# Design review: an antibody Fv against a FlgD/Vpr Ig-like domain

The surface covered by this binder consisted of several strands and their adjoining loops on the FlgD/Vpr Ig-like domain-containing protein from Bacteria division TA06. Binding was never measured; all structures and outcomes here were computed predictions.

Target sequence: MGIVGVGDKGEEGGFALGEPPRLLAPNRPNPFPDATTIQYVVPGRSSGRVPVRLMIYNILGQRVRTLVDRELTPGAYTVTWDGRDSAGIQAGSGIYFCRLEAGEASDVRKLVRMRGTSSR

Starting Fv: VH: DVQLVESGGGLVQPGGSRKLSCAASGFTFSRHDMHWVRQAPEKGLEWVAYIDDEGSDKYYADTVKGRFTISRDNPKNTLFLQMTSLRSEDTAMYYCARESIGLFFLLLGLDVWGAGTTVTVSS VL: DIQLTQSPASLAVSLGQRVTISCRASESLSYNGKSALQWYQQKPGQPPKLLIYATSKLASGVPARFSGSGSGTDFSLNIHPVEEDDIAMYFCQQLTQIIATFGGGTKLEIK

Predicted complex (target, then binder):
Amino acid sequence: MGIVGVGDKGEEGGFALGEPPRLLAPNRPNPFPDATTIQYVVPGRSSGRVPVRLMIYNILGQRVRTLVDRELTPGAYTVTWDGRDSAGIQAGSGIYFCRLEAGEASDVRKLVRMRGTSSR
Amino acid sequence: DVQLVESGGGLVQPGGSRKLSCAASGFTFSRHDMHWVRQAPEKGLEWVAYIDDEGSDKYYADTVKGRFTISRDNPKNTLFLQMTSLRSEDTAMYYCARESIGLFFLLLGLDVWGAGTTVTVSS
Amino acid sequence: DIQLTQSPASLAVSLGQRVTISCRASESLSYNGKSALQWYQQKPGQPPKLLIYATSKLASGVPARFSGSGSGTDFSLNIHPVEEDDIAMYFCQQLTQIIATFGGGTKLEIK
């Protein structure tokens, strides 16, 4: 069952990450005008520390901001994104992605920043 | 096999209602944002509606806002479009489309489309 | 809302020639110095198929004779050499804000 080797001609590269439980909760608020809170889980059962990175990307895969870059023990955490890029400049309205890397585990969620438009 | 199959089209009178369904298979439906896109006869593509993966965020084209409702039933792998107050200009082939989840989280567009279902609103 | 204007509306070319299809956006599609525009191919009687994403990246299985370019408000799809299998409608699309917008389409025929 796990040993198939060749059965990945479909959506292989882009979608292998869809099966495990989510490590990222939906951000709140979403959409957000200014700031949003991101809840995440660092998996594991030990008290050992795990390298954790939590990053914001734009729709082209460019890193906009790193919110977490440290070692953490397994558990549940929160962090806030103030809508600013790494230079402190306000990111525009649009779609962003939050990627969590926690040891060998990862997860991603879409964030929507909307600065006052209701036409959507 | 990744597949989207629309159903529920047909002939309807102006002012009438119709609910379209889109059955998804071959992928984890609940992880994908979904869209409806329509194409009038001999015309181009017009985006209609969007729903996020959890069904909490919904957006509509101005041409259908207030008349159409997008929804999803993730346990049943089904996307819906409830249409009311139908007009002749709503006559089109209706497609459901899957928004891609890219490696490294690139937005890859609408990577899987159904074959469509036709709604005809005749006066 | 962002409007996308395609040109030409239709064209007919000989096999092996180069085709350039233009897409102009009513406002810049720039996002942190990059632009995101998609191209779709729709063959007769079929649903659309994703061809190009992120302005210039080919979708899986798309032959290298297709290419995309552009920035800001001006974008192009190029096909060279044109083959008979390329008879289709082509649409540009933006998805930079949740509201997606398609261009009006370009019909490609072979002389």
């Amino acid at each position: 069952m796990g040993i198939v080797g060749v059965g990945d001609k479909g959506e292989e590269g882009g979608f292998a990450l869809g099966e495990p439980p989510r490590l990222l909760a939906p951000n709140r608020p979403n959409p957000f005008p200014d700031a949003t809170t991101i809840q995440y889980v660092v998996p594991g059962r030990s008290s050992g520390r795990v390298p954790v990175r939590l990053m914001i990307y734009n729709i082209l895969g460019q890193r906009v901001r790193t919110l977490v870059d440290r070692e953490l023990t397994p558990g549940a955490y929160t962090v806030t994104w103030d809508g600013r890029d790494s230079a402190g400049i306000q990111a525009g309205s649009g779609i962003y992605f939050c990627r969590l890397e926690a040891g060998e585990a990862s997860d991603v969620r879409k964030l929507v920043r909307m600065r006052g438009t209701s036409s959507r | 096999d990744v597949q989207l199959v629309e159903s529920g089209g047909g002939l309807v009178q102006p002012g009438g209602s119709r609910k379209l369904s889109c059955a998804a298979s071959g992928f984890t439906f609940s992880r994908h944002d979904m869209h409806w896109v329509r194409q009038a006869p001999e015309k181009g593509l017009e985006w209609v509606a969007y729903i996020d993966d959890e069904g909490s965020d919904k957006y509509y084209a101005d041409t259908v806002k207030g008349r159409f409702t997008i929804s999803r039933d993730n346990p049943k792998n089904t996307l819906f479009l409830q249409m009311t107050s139908l007009r002749s200009e709503d006559t089109a082939m209706y497609y459901c489309a899957r928004e891609s989840i890219g490696l490294f989280f690139l937005l890859l567009g609408l990577d899987v489309w159904g074959a469509g279902t036709t709604v005809t609103v005749s006066s | 809302d962002i409007q996308l204007t395609q040109s030409p509306a239709s064209l007919a070319v000989s096999l092996g020639q180069r085709v350039t299809i233009s897409c102009r956006a009513s406002e810049s599609l720039s996002y942190n110095g990059k632009s995101a525009l998609q191209w779709y191919q729709q063959k007769p009687g079929q649903p659309p198929k994703l061809l190009i994403y992120a302005t210039s990246k080919l979708a899986s299985g798309v032959p290298a004779r297709f290419s995309g370019s552009g920035s800001g408000t001006d974008f192009s799809l190029n096909i060279h050499p044109v083959e008979e299998d390329d008879i289709a409608m082509y649409f540009c699309q933006q998805l930079t804000q949740i509201i997606a917008t398609f261009g009006g389409g370009t019909k490609l025929e072979i002389k």

Binder residues carry H: for the heavy chain or L: for the light chain, and target residues have no prefix. Numbering is sequential along each chain, not by an antibody scheme.

## The light-chain loops and the base of CDR-H3

Round 1 paired H:E99T with L:N32D: probably a worse binder, by prediction. The mutations removed an acid from CDR-H3 and added one to CDR-L1. Neither this variant nor the starting design could be placed reliably on the target, so contacts offered no explanation.

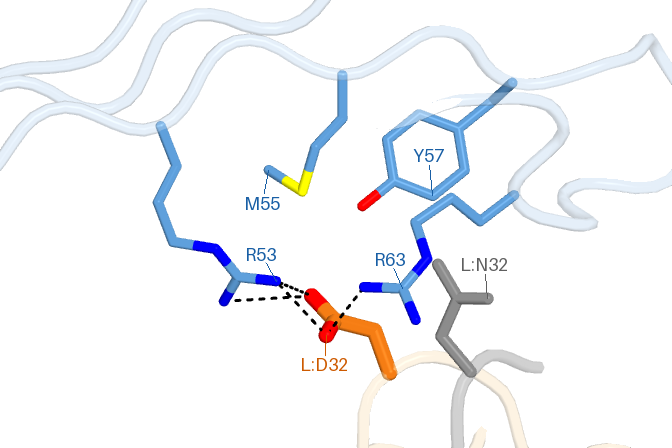
L:N32D near R53, M55, Y57 and R63, with the old binder laid onto the new pose (old side chain gray, new one orange, target residues blue). Each close-up shows one of several predicted models, with close polar atoms joined by dashes; only those that persist from model to model count as bonds in the text.

Round 2 combined L:K34Y and L:I98E; predicted target binding diminished. A CDR-L1 lysine became aromatic and a CDR-L3 isoleucine became acidic, but the binding mode stayed too uncertain to show why this hurt.

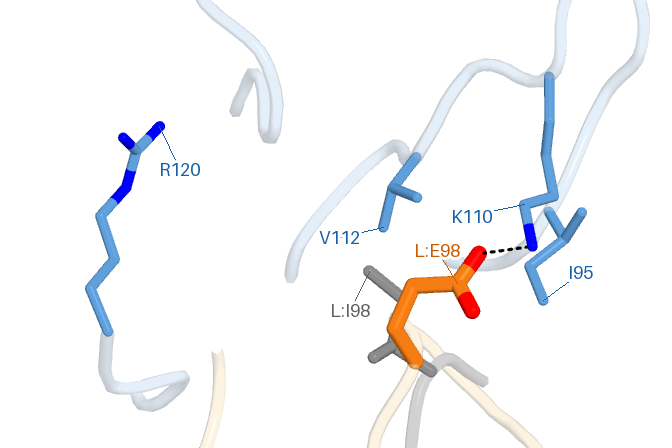
L:I98E with target residues I95, K110, V112 and R120.

In round 3, predicted binding after L:T96N remained comparable. This exchange of small polar side chains in CDR-L3 still gave no dependable pose, and the starting design remained the running best.

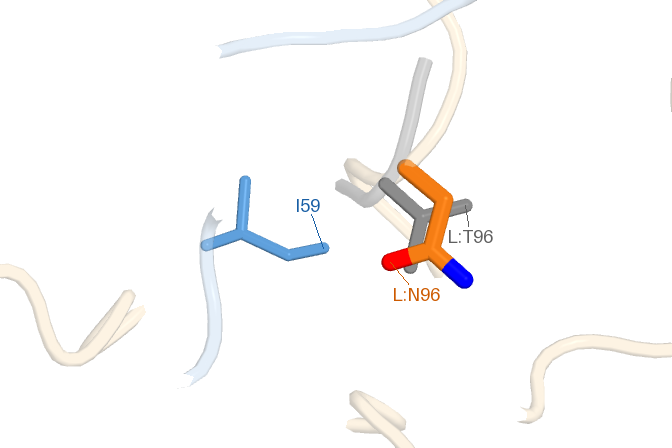
L:T96N with target residue I59.

## CDR-H2 and the light-chain edge

With H:E54Y and L:Q97G in place in round 4, the binder was predicted to outperform the running best. A defined pose emerged, in which H:Y54 of CDR-H2 lay against R22, P26 and R109, and the backbone of L:G97 hydrogen-bonded to K110. An aromatic ring suits proline and the flat faces of arginines, while glycine may have let CDR-L3 approach more closely. Both mutations were carried forward, although this round could not divide the credit.

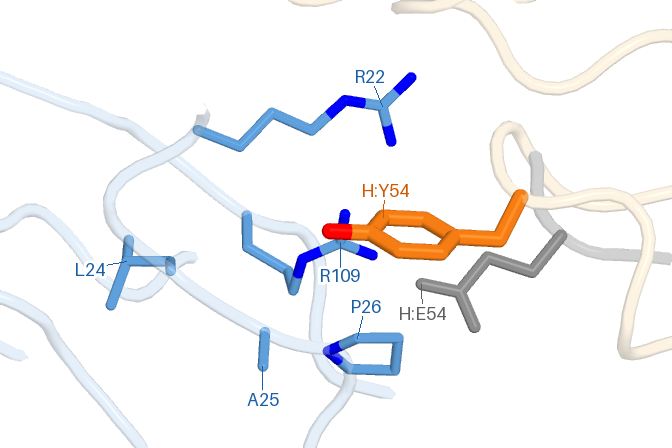
H:E54Y among target residues R22, L24, A25, P26 and R109.

Round 5 brought H:H32K, L:K34V and L:T96N: probably a far better binder, according to the model. L:K34 had rested on L60 alone, whereas L:V34 covered I59 and L60, plausibly a better match for that hydrophobic loop. L:T96 had only grazed I95, V112 and M114, but L:N96 settled against M114. Neither H:H32 nor H:K32 held a lasting target contact.

The pose shifted, with H:R31 gaining a hydrogen bond to the P20 backbone, L:N32 gaining packing and a hydrogen bond with Y96, and H:L108 leaving I59. All three mutations were kept. None could be singled out, and L:T96N alone had been neutral in the starting design.

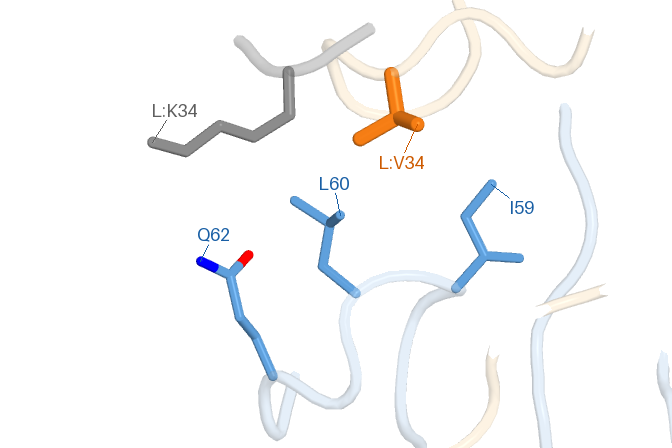
L:K34V beside target residues I59, L60 and Q62.

## The target's basic residues and the M114 loop

Round 6 tested the mutant H:E99R; modelled target binding diminished sharply. H:E99 had formed a salt bridge with K110, and with arginine there the binder no longer docked convincingly. Repulsion between the positive charges was the likely cause, and the mutation was dropped.

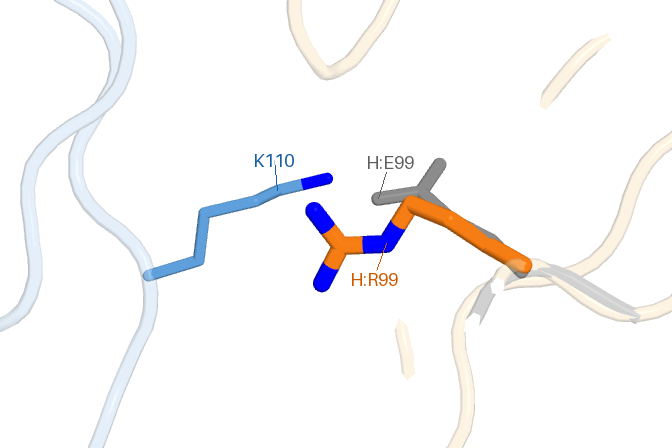
H:E99R and target K110, with the variant laid onto the earlier design's pose.

In round 7, predicted binding after L:N96V deteriorated. Asparagine had packed against M114, while valine merely brushed S93, G94 and I95. H:D57 and H:Y59 gained contacts with N30 and P31, respectively, but H:R31 lost its bond to P20 and L:N32 lost its hold on Y96. The branched, nonpolar valine may have fitted this loop less well, and L:N96 stayed.

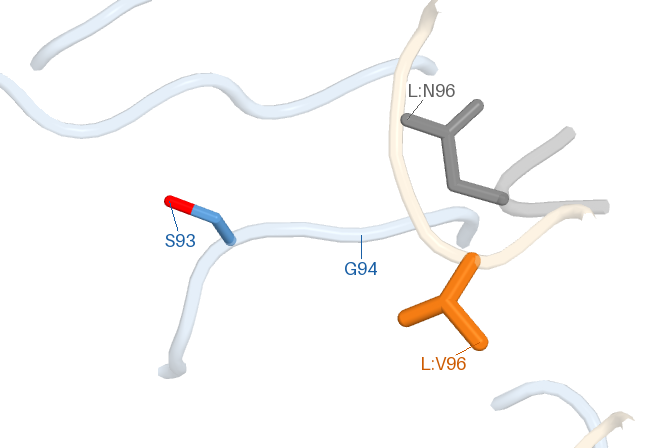
L:N96V near target S93 and G94, with the old binder laid onto the new pose.

With H:R31T and H:G102R in place in round 8, the binder was expected to underperform the running best. Despite their like charges, H:R31 had lain against R22, while forming a salt bridge with D107 and hydrogen bonds to the P20 and P21 backbone. Threonine kept only a glancing contact with R22. Neither residue at H:102 steadily engaged the target, so losing the reach and charge of H:R31 was the likelier cause, though it was not tested alone. Neither mutation was kept.

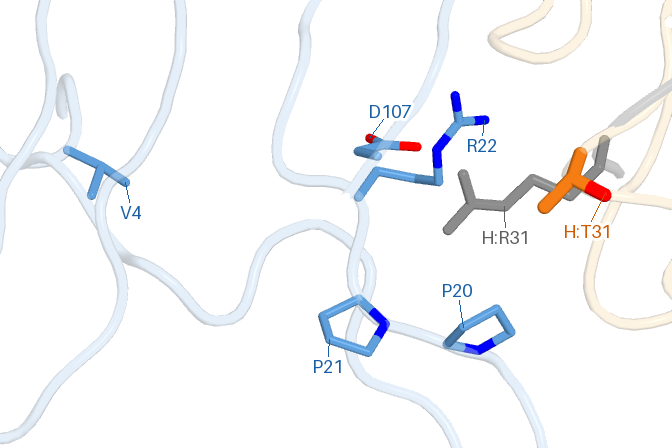
H:R31T with target residues V4, P20, P21, R22 and D107.

Round 9 was the reversion H:Y54E: probably a worse binder, as computed. Tyrosine had packed against R22, P26 and R109 and hydrogen-bonded to the L24 backbone. Glutamate retained P26 and formed a salt bridge with R109. The binder moved, gaining packing at I59 and M114 but breaking the links from H:S30 to R22 and from H:R31 to P21 and D107. Broad ring contact apparently mattered more here than a complementary charge, and tyrosine stayed.

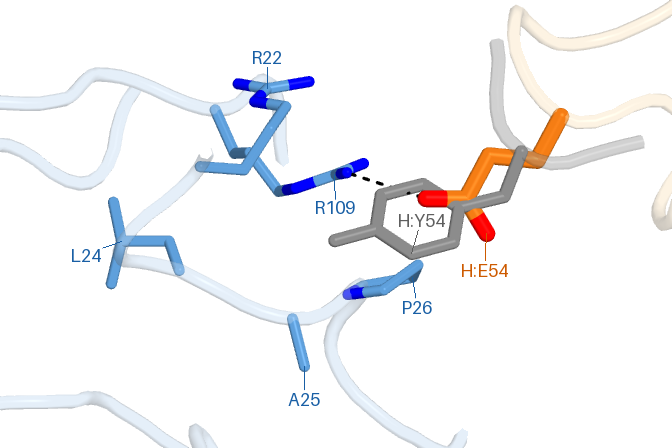
H:Y54E among target residues R22, L24, A25, P26 and R109.

Round 10 combined H:E99D and L:N96I; predicted target binding fell steeply. The shorter acid still paired with K110, but L:I96 lost M114 and found no stable partner. The pose changed, costing the L:G97 bond to K110 and the L:N32 packing against Y96, despite new contacts at P31, I59 and G92. Either a shortened reach to K110 or another branched residue at L:96 could have been responsible, and both were discarded.

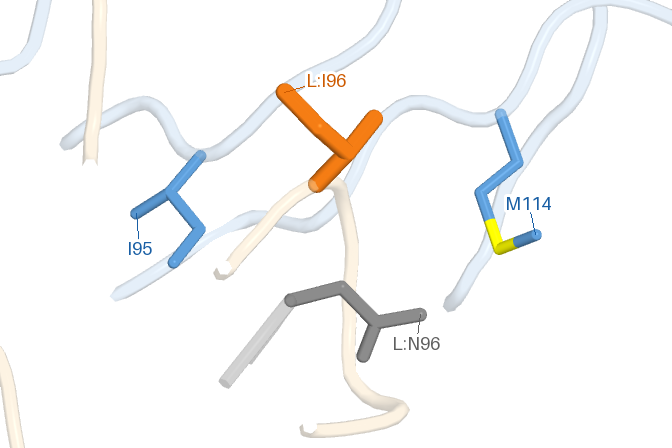
L:N96I with target residues I95 and M114.

In round 11, computed binding after H:E99Q, H:I101V and L:S30L deteriorated greatly. Neutral glutamine reduced the K110 salt bridge to a faint contact, and the smaller H:V101 lost isoleucine's packing against F97. L:L30 gave up serine's marginal contact with S93, and H:R31 lost its bonds to the target backbone. The missing charge and packing were plausible but inseparable causes. The round 5 design remained the running best.

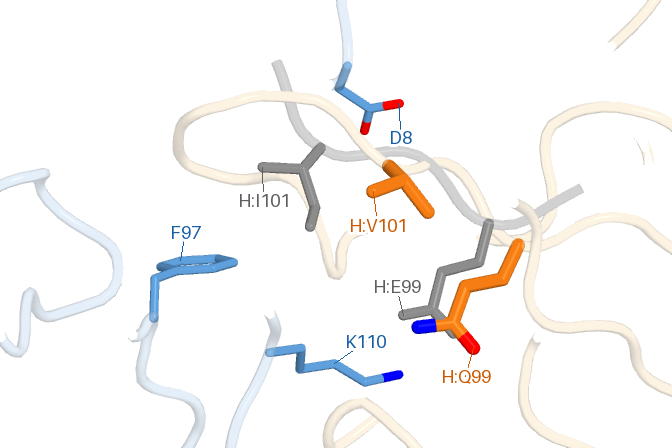
H:I101V and H:E99Q with target residues D8, F97 and K110.

## CDR-H3 and its neighbouring loops

With H:F105T in place in round 12, the binder was predicted to outperform the running best. Phenylalanine had lain across Y57, F97, R99 and V108, whereas threonine made no persistent contact. In the shifted pose, H:Y59 met P31 and H:F104 met G61, while L:N32 stopped packing against Y96. The contacts did not readily explain the gain, although a less bulky loop may have seated more easily. The mutation was carried forward.

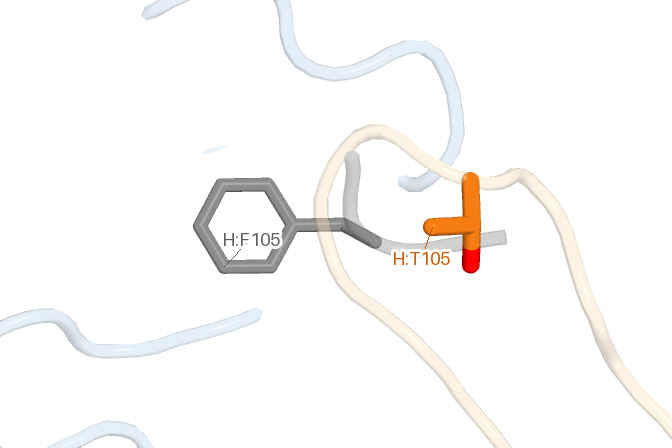
H:F105T, with the old binder laid onto the new pose and no target residue close enough to draw.

Round 13 paired L:G97Y with L:I99D: probably a worse binder in the model. Tyrosine reached S93, G94 and R115, but glycine's backbone bond to K110 disappeared. L:99 had no steady partner before or after. As the binder moved, H:T105 gained Y57 and F97, while H:I101 left K110 and H:L103 left Y57. The added bulk may have displaced CDR-L3, though the new charge could also have contributed. Both mutations were dropped.

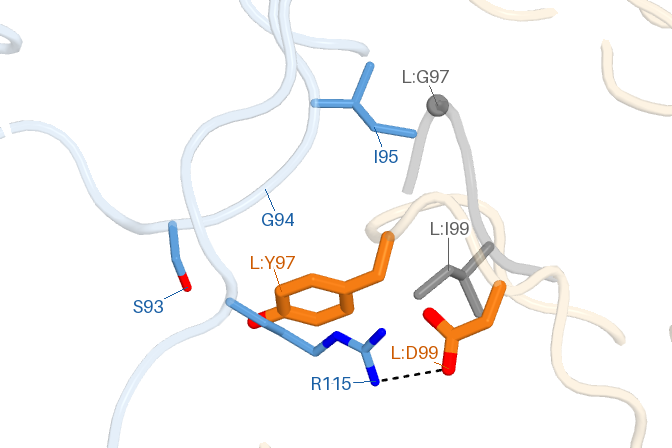
L:G97Y and L:I99D near target S93, G94, I95 and R115, with the old binder laid onto the new pose.

Round 14 combined H:F27L, H:E99D and H:I101H; expected target binding diminished greatly. H:I101 had nestled against I95, F97 and K110, but the more polar histidine only skimmed F97, and H:L108 also lost I95. Aspartate again preserved the K110 salt bridge, and neither residue at H:27 engaged the target. Poorer hydrophobic packing was a reasonable explanation, though the other mutations could not be cleared. None was retained.

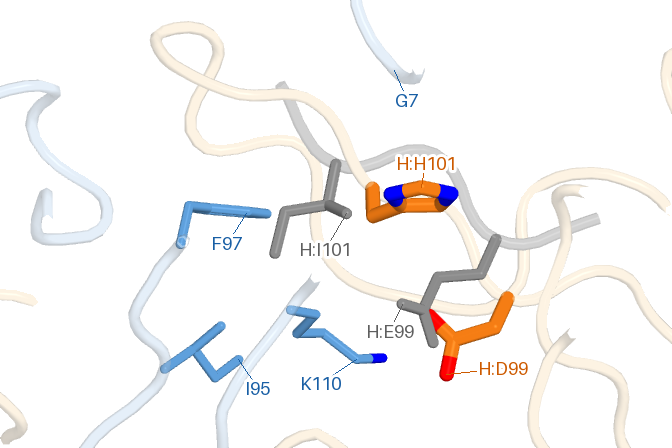
H:I101H and H:E99D with target residues G7, I95, F97 and K110.

In round 15, predicted binding after H:Y54F and H:L106Q improved. Phenylalanine lost tyrosine's hydrogen bond to L24 but kept R22, P26 and R109 and added G2, suggesting that the ring mattered more than the hydroxyl. H:L106 had packed against I59 and L60, which glutamine touched only lightly, and H:L108 left I95. These contacts did not clearly account for the gain, and the mutations were kept as a pair.

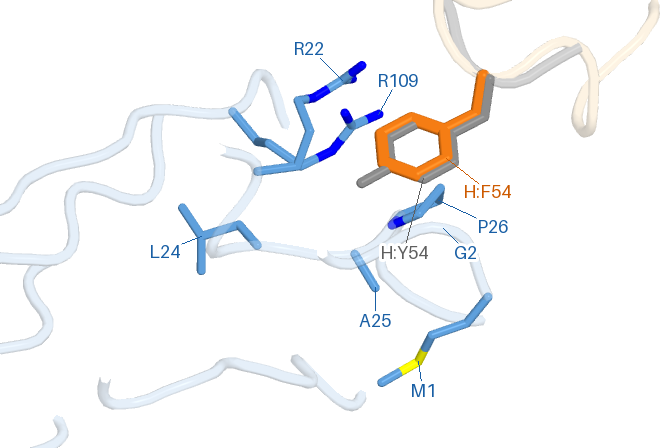
H:Y54F among target residues M1, G2, R22, L24, A25, P26 and R109.

## The whole interface

The round 15 design was the best overall, with a confidently modelled interface and far better predicted binding than the start. It carried H:H32K, H:E54F, H:F105T, H:L106Q, L:K34V, L:T96N and L:Q97G.

Final Fv: VH: DVQLVESGGGLVQPGGSRKLSCAASGFTFSRKDMHWVRQAPEKGLEWVAYIDDFGSDKYYADTVKGRFTISRDNPKNTLFLQMTSLRSEDTAMYYCARESIGLFTQLLGLDVWGAGTTVTVSS VL: DIQLTQSPASLAVSLGQRVTISCRASESLSYNGVSALQWYQQKPGQPPKLLIYATSKLASGVPARFSGSGSGTDFSLNIHPVEEDDIAMYFCQQLNGIIATFGGGTKLEIK

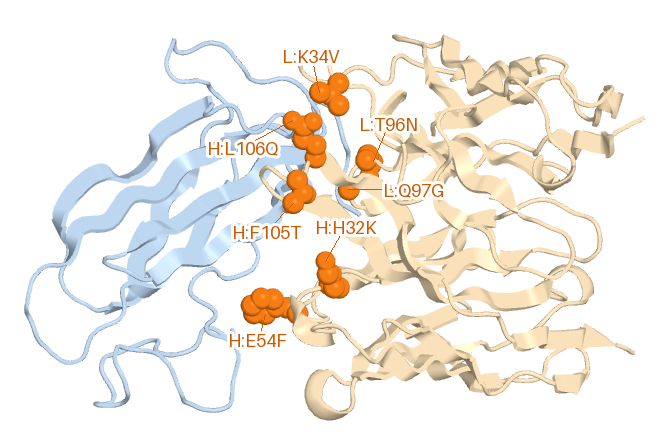
The final complex, with the target pale blue, the binder pale orange and side chains that differ from the start as orange spheres.

The predictions favored acids facing the target's basic residues: H:E99 and H:D33 at K110, H:D52 and H:D53 at R109, and H:D57 at R28, although only H:99 was varied. Alongside these, they favored an aromatic ring at H:54 and arginine at H:31, within reach of D107. Nonpolar side chains covered the hydrophobic surface, with H:I101 on I95 and F97, H:L103 and H:F104 on Y57, and L:V34 on I59 and L60. In CDR-L3, the preferred residues were asparagine at L:96 and glycine at L:97.

Single mutations argued against a positive charge at H:99, glutamate at H:54, valine at L:96 and phenylalanine at H:105. Less certainly, because the mutations came in groups, the predictions also disfavored shortening or neutralizing H:E99, making H:I101 smaller or more polar, and adding bulk at L:97.